Student: The target is holo-[acyl-carrier-protein] synthase from Veillonella: MKLGIDIIEIERIQKAIERNNAFIERVYTPTEVSYCKGKGKHQYESFAGLYAAKEAFLKALGTGMRYGSWQEIQIDHDELGAPYITISGVFKNIFEQAGYSDVQVSISHCQNIAMAQVILSK

The site spans several strands and neighbouring helices. The starting antibody Fv is: VH: EVQLVQSGAEVKKPGESLKISCKGSGYTFTNFLDGWVRQMPGKGLEWMGIILSMISAIRYSPSFQGQVTISADKSITTAYLQWSSLKASDTAMYYCARIDLEELKYGFDLWGQGTLVTVSS VL: DIVMTQTPLSSPVTLGQPASISCRSSQSLLTAIGTNLLSWLQQRPGQPPRLLIYEADKRDSGVPDRFSGSGAGTDFTLKISRVEAEDVGVYYCMQSRMYPYTFGGGTKVEIK

Predicted complex (target, then binder):
Amino acid sequence: MKLGIDIIEIERIQKAIERNNAFIERVYTPTEVSYCKGKGKHQYESFAGLYAAKEAFLKALGTGMRYGSWQEIQIDHDELGAPYITISGVFKNIFEQAGYSDVQVSISHCQNIAMAQVILSK
Amino acid sequence: EVQLVQSGAEVKKPGESLKISCKGSGYTFTNFLDGWVRQMPGKGLEWMGIILSMISAIRYSPSFQGQVTISADKSITTAYLQWSSLKASDTAMYYCARIDLEELKYGFDLWGQGTLVTVSS
Amino acid sequence: DIVMTQTPLSSPVTLGQPASISCRSSQSLLTAIGTNLLSWLQQRPGQPPRLLIYEADKRDSGVPDRFSGSGAGTDFTLKISRVEAEDVGVYYCMQSRMYPYTFGGGTKVEIK
């Protein structure tokens, strides 16, 4: 079992999105963008939460961003709105080669901070 | 003014247990991100692990996994480092380092004064 | 693990002269939001570590402006423009990009 944790100020994500049109395309999948923008005035909390979840996943996996991309770590939501991770590409190969079979994610907010925890289990 | 106050120096024998503390003073909220750092006599700094108190999420450095226990009591803004059975090689200075969640700098901007642990027969 | 290689190991400096410390990481410390998760710490003799620089180039509150950080990705530098007697101590770089967090081996700055 491997744990990853990340925290991020929502304002930092908002500024990154506003200052750099390429940031969204580099970090988020089209599905994630649609989900976050659907939150309207609260979209930046969602963007920040997804960012924290992706970082927490990388920290749990422990390999860094050497050959993969951010979009290989997609945060989806079930019918009840609970987040889960769909992994593709380089990170899927690393995940499977390490013998992991399950990934769990939680995302929460406190004040102006988004935070996430990811648990990898075999 | 926010600062970290660690428990006092300890002189112990091998095989004894120990729990040292790191309390945040001047905090206005209960959530914190705390790391523990070892410095052996005359040596550099070693990261031991980190805890996010809000969800009690703990990640140990591989070198310390199973050797120590990190915990927190967020109601009193205190983090703990604990040994079940001390060894002479545990003789070191132990620092807590904390991120103040009121102003996130993404660096450990708060450091305790250190707790000297001496383990000798 | 991200290996942090710090040079020099010792930097004897004439009072009032500059000092420069290098830190190299085995992997990039850059995040997608454009920040480098690299910190510089000062440890004066007999004292706990103190944060000087965070995110590679930002001075912590109360740090004199003679301290400056620069670099990105894998190469980072701490500079002291004019070394003062109070700057004697050991300087460490630390990465917080990936677990485990790791430190450089330290650079001892002393007055010669």

Tutor: Every structure and change in binding here is computed, not measured. H: and L: mark the antibody's heavy and light chains, each numbered sequentially; unprefixed residues are the target's.

Student: What does H:Y106→F / L:I33→F do?

Tutor: H:Y106, in CDR-H3, lies against I8 and R12 and hydrogen-bonds to E9's backbone. L:I33, in CDR-L1, nestles among R12, A16, F23 and Y51. This design ranks far lower, with no reliable pose. A missing hydroxyl or a crowded pocket could be responsible.

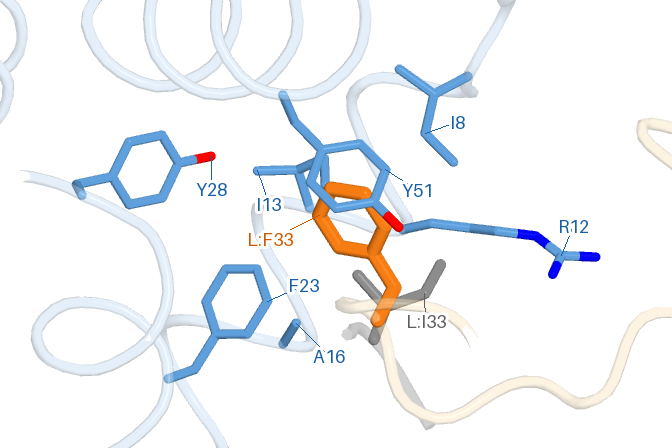
L:I33→F overlaid on the earlier pose near R12, F23 and Y51, with the old side chain gray, the new orange and the target blue. Here and below, any dashes link polar atoms that lie close in one sampled model; the text goes by what most predictions agree on, which may be fewer bonds.

Student: And H:Y106→W / L:Q27→E?

Tutor: The same tyrosine changes, along with a glutamine that grazes T63, G64 and R66. Predicted affinity falls. Tryptophan rests on I7 without the tyrosine's contacts, plausibly the main cost. The glutamate only brushes T63, and H:M54 loses C110.

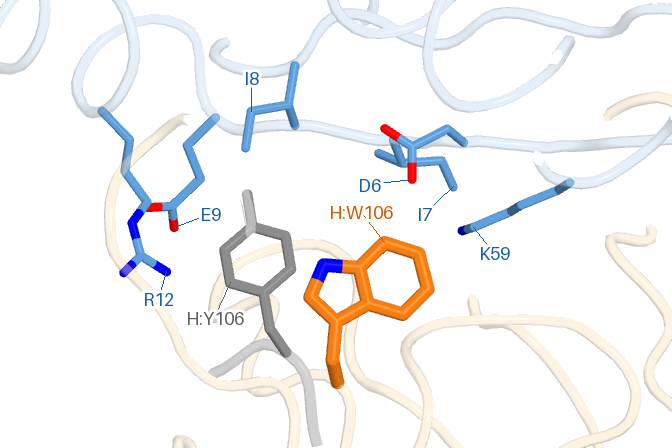
H:Y106→W beside I7, I8, E9 and R12.

Student: What about H:S56→N / L:Y99→S?

Tutor: H:S56 has no lasting contact, while L:Y99, in CDR-L3, covers G4 and K59 and hydrogen-bonds to I5's backbone. The design ranks much worse and cannot be placed confidently. Serine is probably too short to do the tyrosine's job.

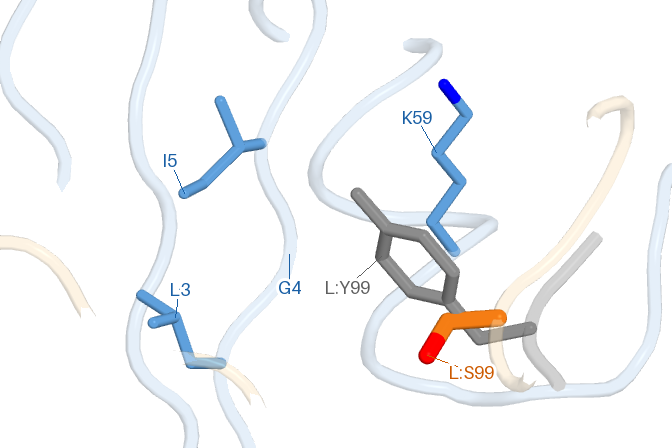
L:Y99→S beside G4, I5 and K59.

Student: How does H:L101→I / H:Y106→L fare?

Tutor: H:L101 skims I7 and I113; H:Y106 holds I8, E9 and R12. Binding is predicted to weaken greatly, and the pose is uncertain. Leucine's side chain cannot hydrogen-bond to the target's backbone, which may matter.

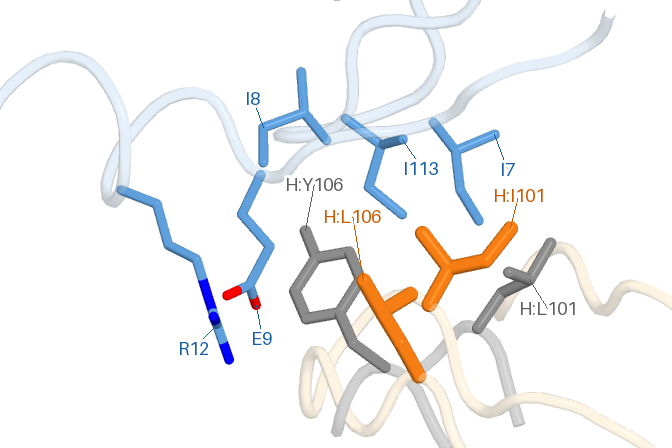
H:L101→I / H:Y106→L overlaid on the earlier pose near I7, E9, R12 and I113.

Student: And H:M54→Q / H:K105→D?

Tutor: H:M54, in CDR-H2, rests on C110 and M115, and H:K105 just reaches R12. The pair ranks far lower, without a dependable pose. A polar amide may suit that greasy patch poorly, though the charge reversal could also contribute.

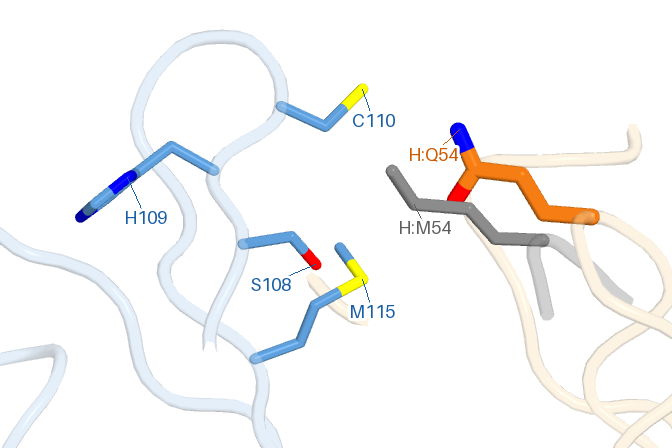
H:M54→Q overlaid on the earlier pose near C110 and M115.

Student: What happens with L:A32→Y / L:Y99→V?

Tutor: L:A32 sits against W70, its backbone hydrogen-bonded to R26; L:Y99 engages G4, I5 and K59. Predicted affinity falls sharply, and no clear pose emerges. Tyrosine may overfill the alanine's space, while valine lacks the ring and hydroxyl it replaces.

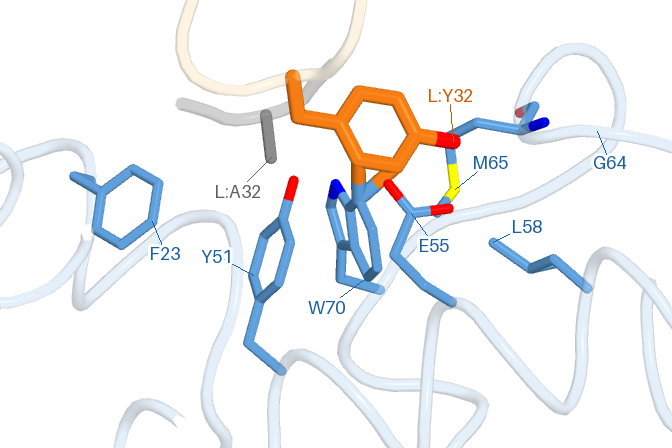
L:A32→Y among Y51, E55 and W70.

Student: And with H:A57→Y / L:A32→D?

Tutor: These alanines touch I5 and W70 respectively. The design ranks far worse, its placement unresolved. Both spots probably favor small, uncharged side chains, but the effects cannot be separated.

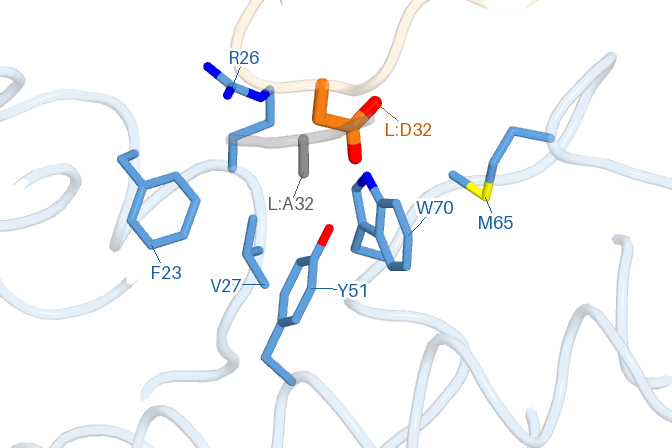
L:A32→D overlaid on the earlier pose near R26, Y51 and W70.

Student: What about H:I55→M / L:T31→N?

Tutor: H:I55 leans on Q117, and L:T31 grazes Y51 and E55. This design is predicted to bind more tightly and becomes the incumbent, carrying both replacements forward. Methionine spreads over S106, M115, A116 and Q117, while asparagine stays peripheral, so better coverage of the strands is the likelier cause. Elsewhere, H:A57 gains Q117, L:A32's backbone bonds to Y51, and H:Y106's hydrogen bond moves from E9 to I7.

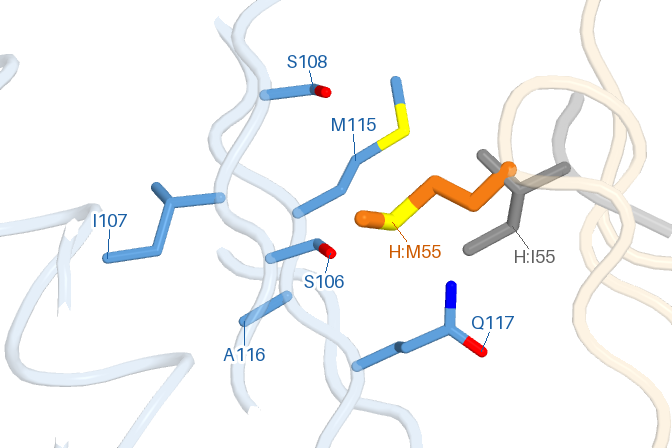
H:I55→M beside S106, M115, A116 and Q117.

Student: How does H:A57→M / H:L104→N compare?

Tutor: H:A57 now meets I5 and Q117. H:L104 lies along I7, I8, E9 and I113, its backbone bonded to R12. The design ranks far below the incumbent and lacks a trustworthy pose. Crowding at H:A57 or lost hydrophobic packing at H:L104 could explain it.

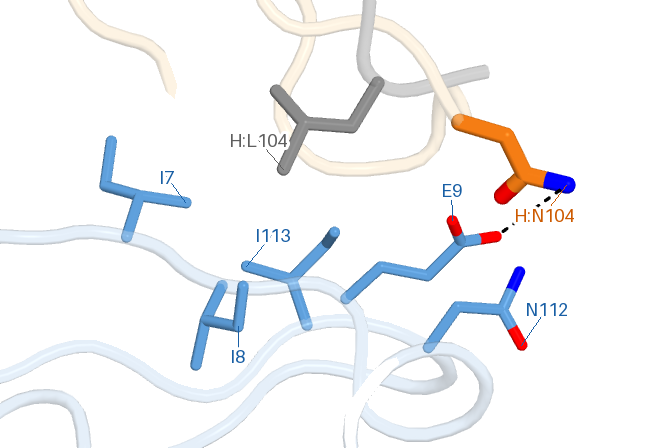
H:L104→N beside I7, E9 and I113.

Student: And H:E102→K / L:T35→I?

Tutor: H:E102 brushes N112, and L:T35 hardly meets R12. Predicted affinity rises, and both replacements join the incumbent. Isoleucine packs against R12, the lysine finds no steady partner, and H:Y106 regains its bond to E9. Packing along the arginine's hydrocarbon stem may help, though the charge change could too.

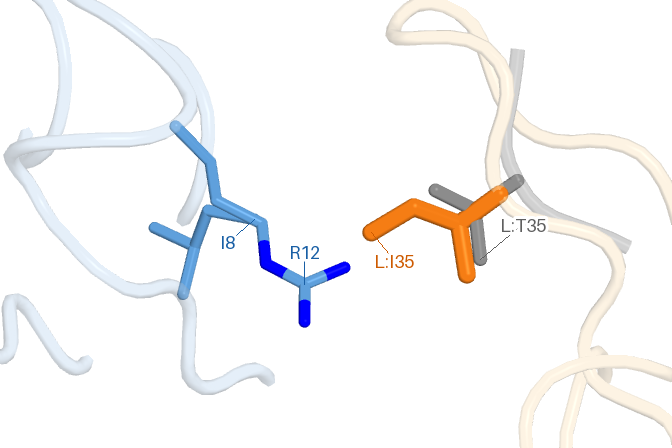
L:T35→I beside I8 and R12.

Student: What does H:F29→D / L:Y99→T do?

Tutor: H:F29, in CDR-H1, has no regular target partner; L:Y99 still engages G4, I5 and K59. The design is predicted to bind much more weakly. Aspartate grazes Q111, and threonine bonds to K59's backbone but loses the tyrosine's contacts. That loss fits the serine and valine results, although removing the phenylalanine might also unsettle its loop.

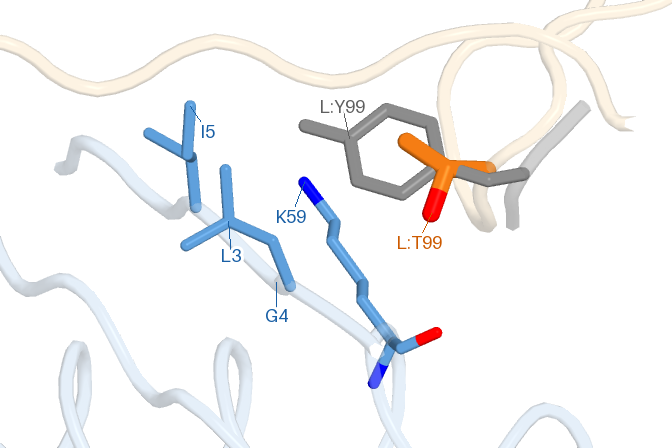
L:Y99→T beside G4, I5 and K59.

Student: What about H:D34→I / H:S53→T?

Tutor: Neither original residue steadily contacts the target. The design ranks far worse. The new ones make no lasting contact either, yet H:A57 loses L3 and Q117, and H:Y106 loses R12. The cause seems indirect, perhaps altered loop shape.

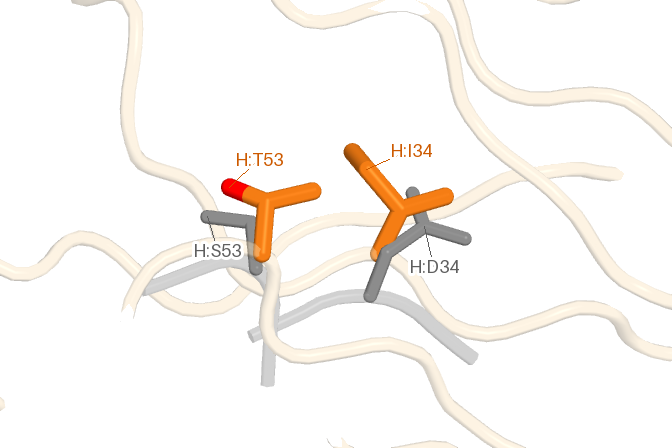
H:D34→I / H:S53→T, with no target residue close enough to draw.

Student: And L:G34→D / L:L37→F?

Tutor: Both CDR-L1 positions lack stable target contacts. The ranking is about unchanged, so the incumbent stays. Neither new side chain engages the target, which may explain the tolerance, though H:Y106 loses R12 and L:I33 loses Y51.

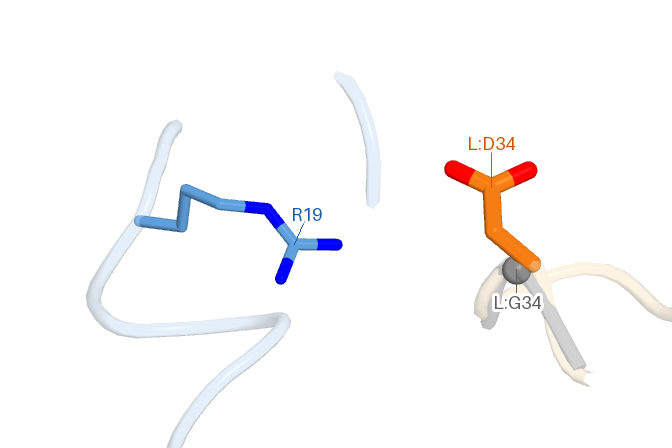
L:G34→D near R19.

Student: How does H:M54→A / H:M55→I fare?

Tutor: H:M54 covers C110 and M115; H:M55 covers S106, M115, A116 and Q117. Predicted affinity falls steeply. Alanine loses touch with the target, and isoleucine keeps only Q117. L:N31 gains a hydrogen bond to Y51, but H:A57 loses Q117 and H:Y106 loses R12. The shorter side chains probably leave too much strand surface uncovered.

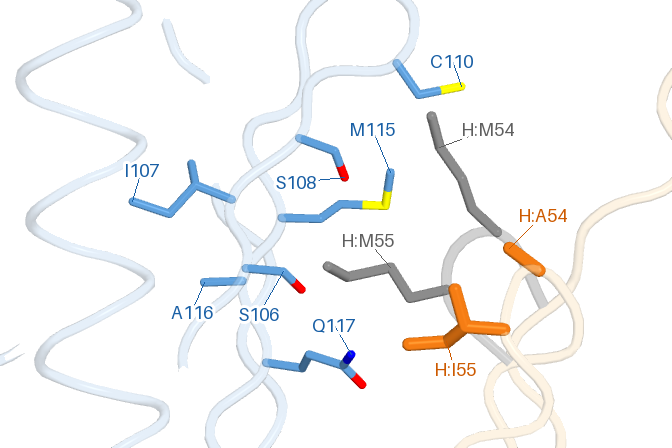
H:M54→A / H:M55→I beside S106, C110, M115 and Q117.

Student: Which design ranks highest overall?

Tutor: The one carrying H:I55→M / H:E102→K / L:T31→N / L:T35→I. It ranks far better than the start, with a moderately confident predicted interface. Its sequence is: VH: EVQLVQSGAEVKKPGESLKISCKGSGYTFTNFLDGWVRQMPGKGLEWMGIILSMMSAIRYSPSFQGQVTISADKSITTAYLQWSSLKASDTAMYYCARIDLKELKYGFDLWGQGTLVTVSS VL: DIVMTQTPLSSPVTLGQPASISCRSSQSLLNAIGINLLSWLQQRPGQPPRLLIYEADKRDSGVPDRFSGSGAGTDFTLKISRVEAEDVGVYYCMQSRMYPYTFGGGTKVEIK

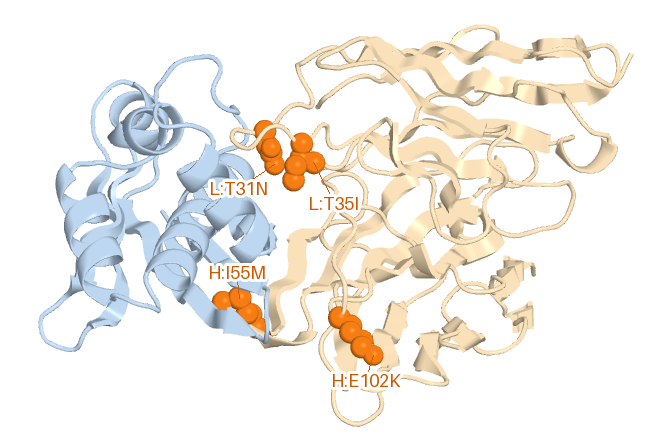
The final complex, with the target pale blue, the binder pale orange and changed side chains as orange spheres.

Student: What does this target want from a binder?

Tutor: Replacements come in pairs here, so individual preferences are inferences. Over the strands, the predictions favor hydrophobic reach: H:M54 and H:M55 around M115, and H:L104 along I7. They favor tyrosines at H:Y106 and L:Y99, each combining ring packing with a hydrogen bond to the target's backbone, which H:R59 also bonds to.

Against the helices, they favor aliphatic L:I33 and L:I35 around R12. Salt bridges from L:E55 to R12 and from L:R97 to the target's E55 are present but never varied.

The predictions argue against bulk at H:A57, bulk or charge at L:A32, polar or shorter replacements on the hydrophobic patches, and exchanging either tyrosine. They also suggest care around H:D34 and H:S53, since residues without target contacts may still shape the interface.